# Tuning a nanobody against the repressor SmtB

The target is SmtB, a helix-turn-helix transcriptional repressor from Burkholderiales, and the binder is a nanobody. Every structure and outcome here comes from computer prediction, and none has been measured at the bench.

Target sequence: MSSSRRPSSSQALIDAHCAPASVSRVFASAAELFGVLSTPLRLRILNTICTQERGVNDIVELVHSTQPNVSQHLKVLYLAGIVTKRREGNQIYYRVHNEKAMQLCRTVCTQIAIDMADERAATELSERSVERSSA

Starting nanobody: QVQLAESGGGLVQPGGSLRLSCSASGGDTDFFGMGWYRQAPGKQRELVASIYNNEDGTTNYADSVKGRFTISRDNVEKRVYLEMNNLKPEDTAVYYCNAFKLLTDYWGQGTQVTVSS

The two are predicted to dock like this:
Amino acid sequence: MSSSRRPSSSQALIDAHCAPASVSRVFASAAELFGVLSTPLRLRILNTICTQERGVNDIVELVHSTQPNVSQHLKVLYLAGIVTKRREGNQIYYRVHNEKAMQLCRTVCTQIAIDMADERAATELSERSVERSSA
Amino acid sequence: QVQLAESGGGLVQPGGSLRLSCSASGGDTDFFGMGWYRQAPGKQRELVASIYNNEDGTTNYADSVKGRFTISRDNVEKRVYLEMNNLKPEDTAVYYCNAFKLLTDYWGQGTQVTVSS
């Protein structure tokens, strides 16, 4: 038994991800996740429950949509494993289940907000330069 | 309205240490997490460290600060800390406290950290 030596955990992970069948399944799973996250209303729904669970009617109110529309999107999120639900009496409460998906969304949204702020600052600087030149 | 107040910035020599503190008050302070960004002149604001309000207290660090900086939180007081050790001149920046939900970021006014001989 000479298997007591293992490659470093980083190299072993890379090797597993480079295997042809494993790489294909990783890309397919990632594409499915991105597709589920690619709808603005689903992102707004996730935003309402990122800090606490909520019932459907509360979510509907917070995202300014309709109950059938929100329920349809919650079903998509639930079947994708991004949210989970619990029943209490005749109420259903949704909460985040896939925390990695939430951290991904957070990272993307924050970078976009920073980029937009930089674009506004660059526009303001350019407008100030034009104003000074024409004065 | 959520308000963030930073403290602990200042001038320090290379190799020195500083501890930043940030408290959140007002408005809806049920955050997904809190953290620190920094901005040097002429550069984009960049993540330094973040900590999430999940059970594990997941943390993220910029590669440039790993092993030198430590983020911690007090969820009851809605406060976050950044312990900065072995400071380098390239750490010179305005440090902004950040509190966040998924789509909403709240920012402090910033505290200056200057690392210089």
């Amino acid at each position: 038994m000479s298997s007591s030596r293992r490659p470093s955990s980083s190299q072993a992970l890379i090797d597993a991800h480079c295997a042809p069948a494993s790489v294909s399944r990783v890309f397919a799973s990632a594409a499915e996740l991105f597709g589920v996250l690619s709808t603005p209303l689903r992102l707004r729904i996730l935003n309402t429950i990122c800090t606490q669970e909520r019932g459907v009617n509360d979510i509907v109110e917070l995202v300014h949509s309709t109950q059938p529309n929100v329920s349809q999107h919650l079903k998509v999120l639930y079947l994708a494993g991004i949210v989970t639900k619990r029943r209490e009496g005749n109420q259903i409460y949704y909460r985040v289940h896939n925390e990695k998906a939430m951290q991904l969304c957070r990272t993307v949204c924050t970078q976009i907000a920073i980029d937009m702020a930089d674009e506004r600052a660059a526009t303001e600087l350019s407008e100030r330069s034009v104003e000074r030149s024409s004065a | 309205q959520v308000q963030l107040a930073e403290s602990g910035g200042g001038l320090v020599q290379p190799g020195g240490s500083l501890r930043l503190s940030c408290s959140a008050s007002g408005g809806d302070t049920d955050f997904f997490g809190m953290g620190w960004y920094r901005q040097a002149p002429g550069k984009q604001r960049e993540l330094v460290a973040s900590i999430y309000n999940n059970e594990d207290g997941t943390t993220n660090y910029a590669d440039s600060v790993k092993g030198r900086f430590t983020i911690s939180r007090d969820n009851v007081e809605k406060r976050v800390y950044l312990e900065m050790n072995n400071l380098k001149p390239e750490d010179t920046a305005v440090y902004y406290c950040n509190a966040f939900k998924l789509l909403t970021d709240y920012w402090g006014q910033g505290t200056q950290v200057t690392v210089s001989s």

Residues are numbered sequentially along each chain, not by an antibody scheme.

The starting design sits on a mostly helical surface. In CDR3, Leu102 nestles among the target's Leu46, Asn47, Met102, Cys105 and Arg106, while Leu103 lies against its Arg44, Asn47 and Cys109. Both leucines hydrogen-bond to Asn47 through their backbones. The binder's Asn98, Phe100 and Asp105 gather around target Arg106.

Phe32 in CDR1 covers the target's Cys50 and Met102, and Tyr52 in CDR2 meets its Gln103. From the framework, Tyr37 rests on target Thr110 and Ile114, and Gln44 hydrogen-bonds to target Gln111, Asp115 and Asp118.

Each candidate adds mutations to the working design, the best one so far, and is compared with it.

## 1. K101L and L102T

Together, K101L and L102T are predicted to weaken binding. In CDR3, Lys101 only grazes the target, but Leu102 fills the hollow by target Leu46 and Met102. Threonine is shorter and more polar, so it may leave that space underfilled. The candidate cannot be placed reliably, so its new contacts are unknown.

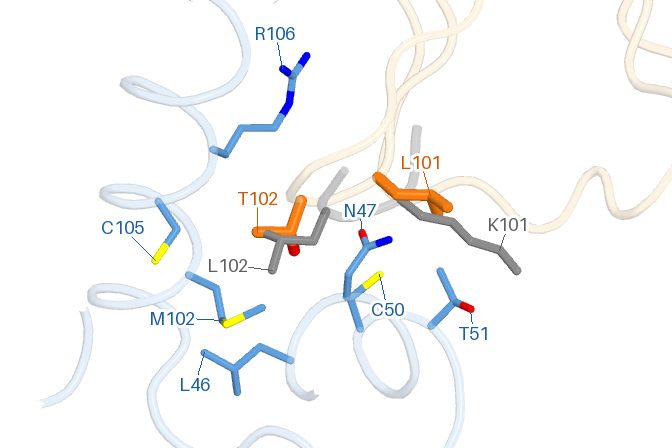
L102T and K101L near target Leu46, Asn47 and Met102, with old side chains gray, new ones orange and target residues blue. Here and below, any dashes link polar atoms that lie close in one sampled model; the discussion ignores those that don't recur across predictions.

## 2. T58V and N98P

The candidate carrying T58V and N98P ranks worse, and its position on the target is uncertain. Thr58 in CDR2 merely brushes target Gln103, whereas Asn98 hydrogen-bonds to target Arg106. Proline lacks that amide side chain and could distort the base of CDR3.

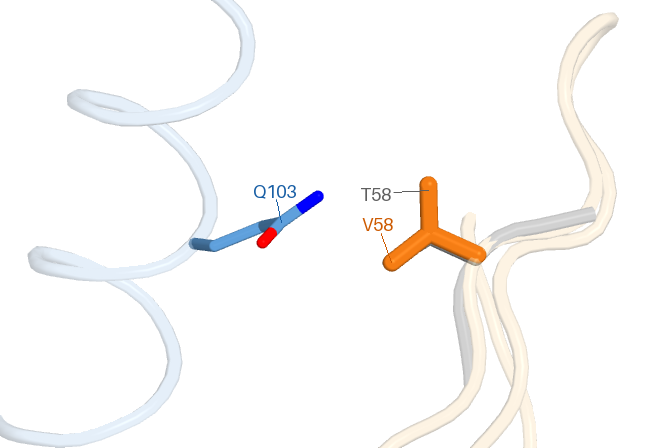
T58V beside target Gln103, overlaid on the earlier design's pose.

## 3. F31A, L102H and D105H

Combining F31A, L102H and D105H is expected to reduce affinity. Phe31 hardly reaches target Thr51, but the other mutations alter substantial contacts. One histidine replaces the nestled leucine with a polar ring, and the other removes the charge that forms a salt bridge with target Arg106. Either could matter, and no dependable pose emerges.

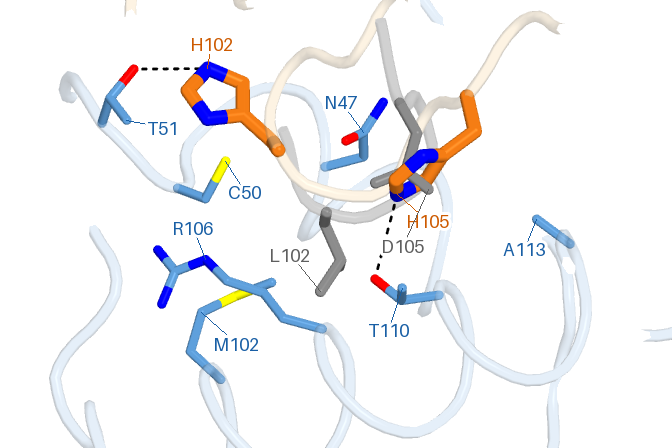
L102H and D105H with target residues including Asn47, Met102, Arg106 and Thr110.

## 4. F100M and D105E

F100M with D105E ranks worse. Methionine gives up the flat ring that lies against target Arg106. Glutamate keeps its negative charge but holds it farther out, which may disturb the bonds to target Arg106 and Thr110. Without a trustworthy pose, both explanations are tentative.

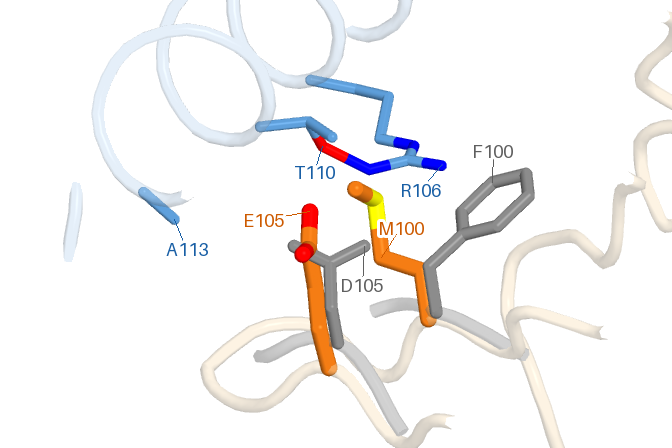
D105E and F100M near target Arg106 and Thr110, superimposed on the earlier pose.

## 5. F32Y and L103F

Predicted binding weakens with F32Y and L103F, and the docking is unresolved. Tyrosine adds a hydroxyl to the ring covering target Cys50 and Met102. Phenylalanine is bulkier than Leu103 and might crowd the stretch of CDR3 that bonds to target Asn47.

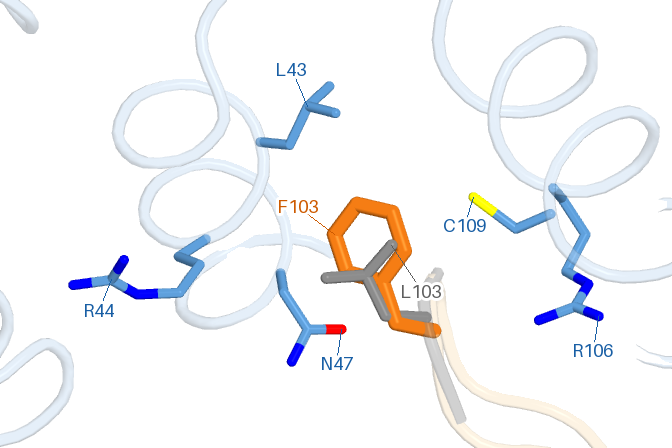
L103F among target Leu43, Arg44, Asn47, Arg106 and Cys109.

## 6. F31S, F32V and F100W

With F31S, F32V and F100W, the design ranks worse and has no convincing placement. Serine replaces a marginal contact, valine shrinks the cover over target Cys50 and Met102, and tryptophan enlarges the ring beside target Arg106. Too little bulk at one site or too much at the other is plausible.

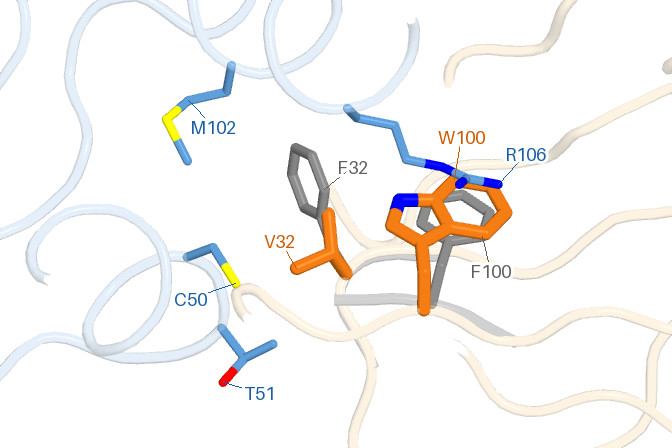
F32V and F100W near target Cys50, Met102 and Arg106, laid over the earlier pose.

## 7. D30A and F31L

The CDR1 pair D30A and F31L is expected to lower affinity, and the predicted pose is unreliable. Asp30 skims the target's Thr51 and Gln52 loop, and Phe31 skims Thr51. Such faint contacts do not explain the result.

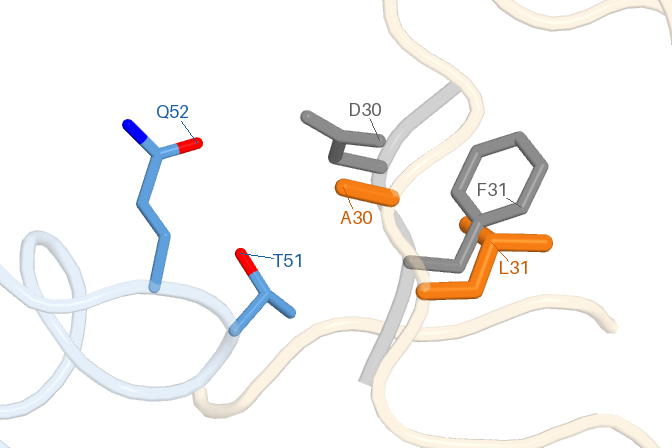
D30A and F31L next to target Thr51 and Gln52.

## 8. F32L and Y52K

Introducing F32L and Y52K gives a worse rank and an uncertain orientation. Both remove aromatic rings, one from target Cys50 and Met102 and the other from target Gln103. The lysine also brings a positive charge near target Arg106, which may be unfavorable.

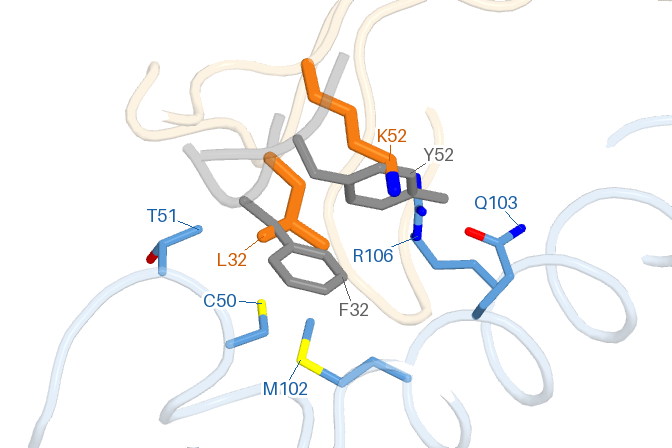
F32L and Y52K with target Cys50, Met102, Gln103 and Arg106.

## 9. F32Y and Y52F

F32Y paired with Y52F is predicted to weaken binding. Both rings remain, but position 32 gains a hydroxyl and position 52 loses one. Tyr52 has no modelled hydrogen bond to lose, and the candidate finds no clear seat, so the contacts leave this unexplained. The starting nanobody is still the working design.

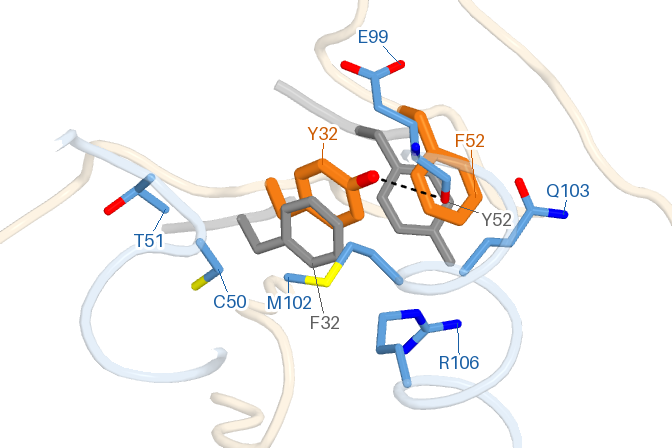
F32Y and Y52F near target Cys50, Glu99, Met102 and Gln103.

## 10. F32Y, T58H and K101L

The combination of F32Y, T58H and K101L is predicted to strengthen binding. Tyr32 still covers target Cys50 and Met102, and now hydrogen-bonds to target Glu99. His58 rests against target Gln103, which threonine only brushed, and Leu101 makes a nonpolar contact with target Cys50. Meanwhile, the binder's Asp105 lets go of target Thr110.

F32Y and K101L have both appeared in losing candidates, so their company seems to matter, and no single mutation can take the credit. All three enter the working design.

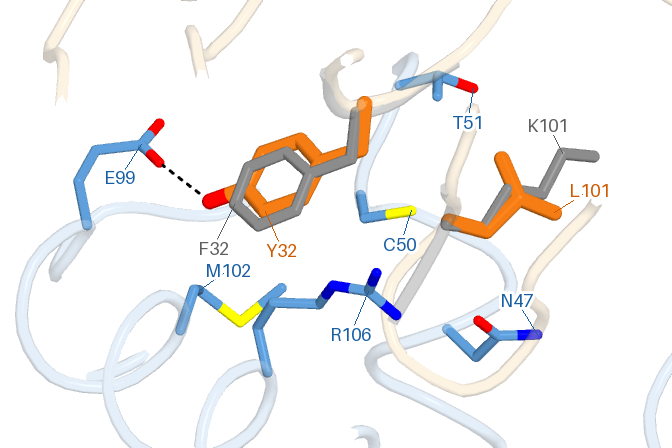
F32Y and K101L with target Asn47, Cys50, Glu99 and Met102.

## 11. D30R, Y32W and L101K

This set, D30R, Y32W and L101K, ranks far worse and cannot be positioned with confidence. Arginine reverses the charge beside the target's Thr51 and Gln52. Tryptophan removes the hydroxyl available to target Glu99, and lysine replaces the leucine touching target Cys50.

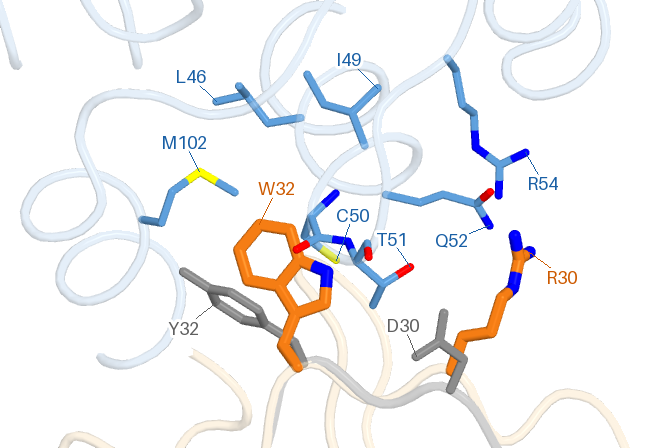
Y32W and D30R near target Cys50, Gln52, Arg54 and Met102, overlaid on the earlier pose.

## 12. D30R and L101K

D30R and L101K, with Tyr32 retained, are expected to reduce affinity sharply. The pose is again unreliable, so the previous drop does not require tryptophan. Arg30 might be repelled by the target's nearby Arg54, though this pair cannot separate that from the effect of lysine.

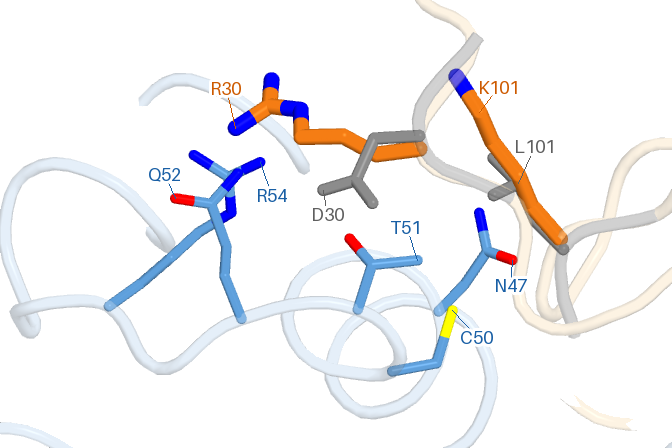
L101K and D30R near target Cys50, Gln52 and Arg54, placed on the earlier pose.

## 13. D30A and L102Y

Making D30A and L102Y yields a far worse rank, with no credible docking. Alanine removes a polar group at the interface's edge, and tyrosine may be too large for the hollow by target Leu46. Every candidate replacing the binder's Leu102 has lost ground, which suggests a close fit, although each carried other mutations.

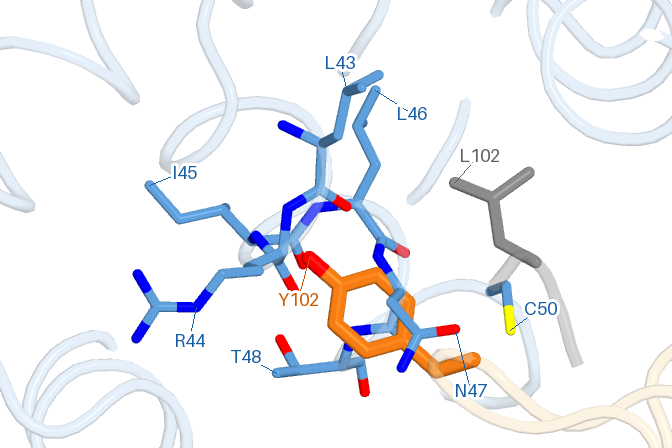
L102Y beside target residues from Leu43 to Cys50, superimposed on the earlier pose.

## 14. Y32W and T104P

Y32W and T104P are expected to enhance affinity. Trp32 gives up the bond to target Glu99, but its broader ring spans the target's Cys50, Met102, Gln103 and Arg106. Thr104 only grazed target Asn47 and Arg106, whereas Pro104 sits against target Thr110 and Ala113 and may stiffen CDR3.

Elsewhere, the binder's Asp30 gains a hydrogen bond to target Thr51, and its Tyr52 gains one to target Arg106. Its Leu102 loses touch with target Met102, and its Leu103 with target Leu43 and Arg44. The added nonpolar coverage may outweigh those losses. Both mutations join the working design.

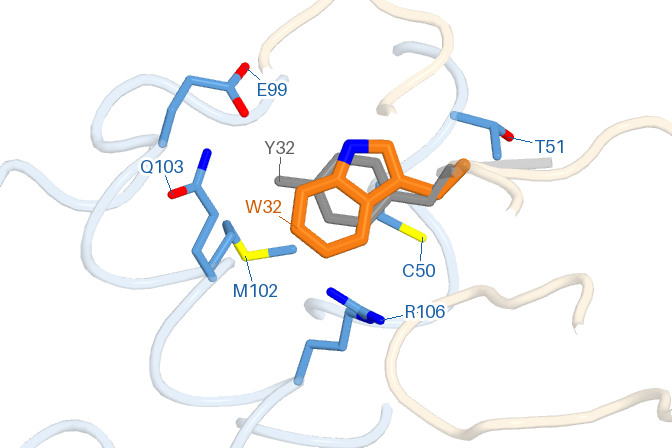
Y32W with target Cys50, Glu99, Met102, Gln103 and Arg106.

## 15. D30N and L101K

The pair D30N and L101K ranks better and is kept. Asp30 hydrogen-bonds to target Thr51, while the neutral Asn30 bonds to target Gln52 instead. Leu101 touches target Asn47 and Cys50, and Lys101 lies along Cys50 and Thr51, where its long carbon chain can serve as a nonpolar surface.

L101K also appeared in two large losses, both with Arg30. That casts suspicion on the arginine, although the surrounding design has changed since then.

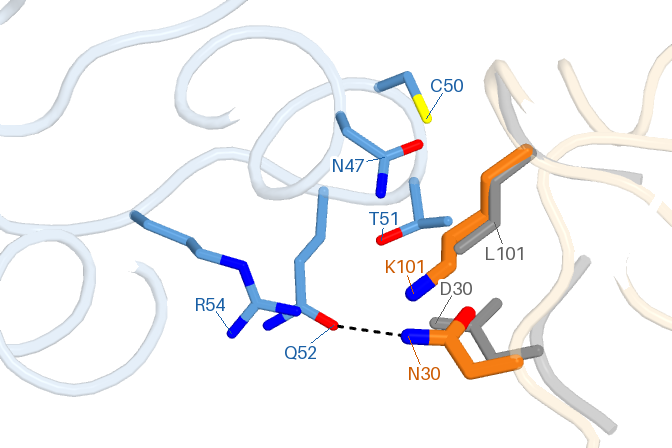
L101K and D30N near target Asn47, Cys50, Thr51 and Gln52.

## The final design

Candidate 15 is the best overall, ranking far better than the start with a confidently predicted interface. It carries D30N, F32W, T58H and T104P, with position 101 back to lysine.

Final nanobody: QVQLAESGGGLVQPGGSLRLSCSASGGDTNFWGMGWYRQAPGKQRELVASIYNNEDGHTNYADSVKGRFTISRDNVEKRVYLEMNNLKPEDTAVYYCNAFKLLPDYWGQGTQVTVSS

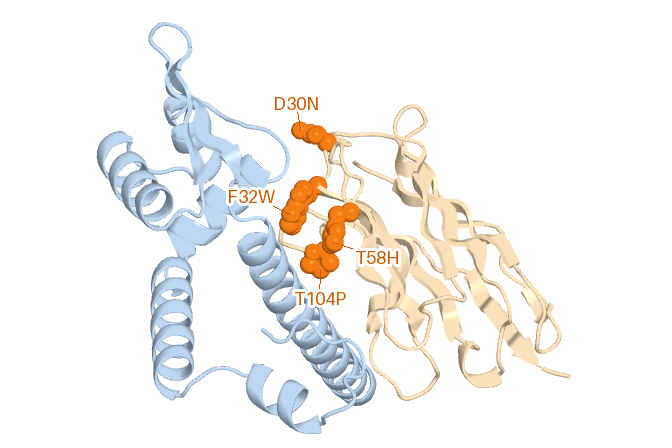
The final complex, with the target pale blue, the binder pale orange and side chains that differ from the start as orange spheres.

## What SmtB wants from a binder

The predictions favor keeping the binder's Leu102 in the hollow by target Leu46, Met102 and Cys105, with its backbone bonded to Asn47. Next to it, Leu103 and Pro104 supply compact nonpolar surfaces for the target's Cys109, Thr110 and Ala113. Position 32 suits a large aromatic ring over target Cys50 and Met102.

Target Arg106 is a hub for rings and hydroxyls. In the final model, the binder's Trp32, Tyr52 and Phe100 lie against it, while Tyr37, Ser50 and Tyr52 hydrogen-bond to it. Framework Gln44, never mutated, provides a polar link to the target's Gln111, Asp115 and Asp118. At the edge, the predictions favor a small hydrogen-bonding residue at binder position 30, and accept lysine or leucine at 101 depending on context.

They disfavor candidates that replace the binder's Leu102, Phe100 or Tyr52, remove the ring at 32, or put alanine or arginine at 30. Because every mutation came with others, these preferences are best read as patterns across combinations.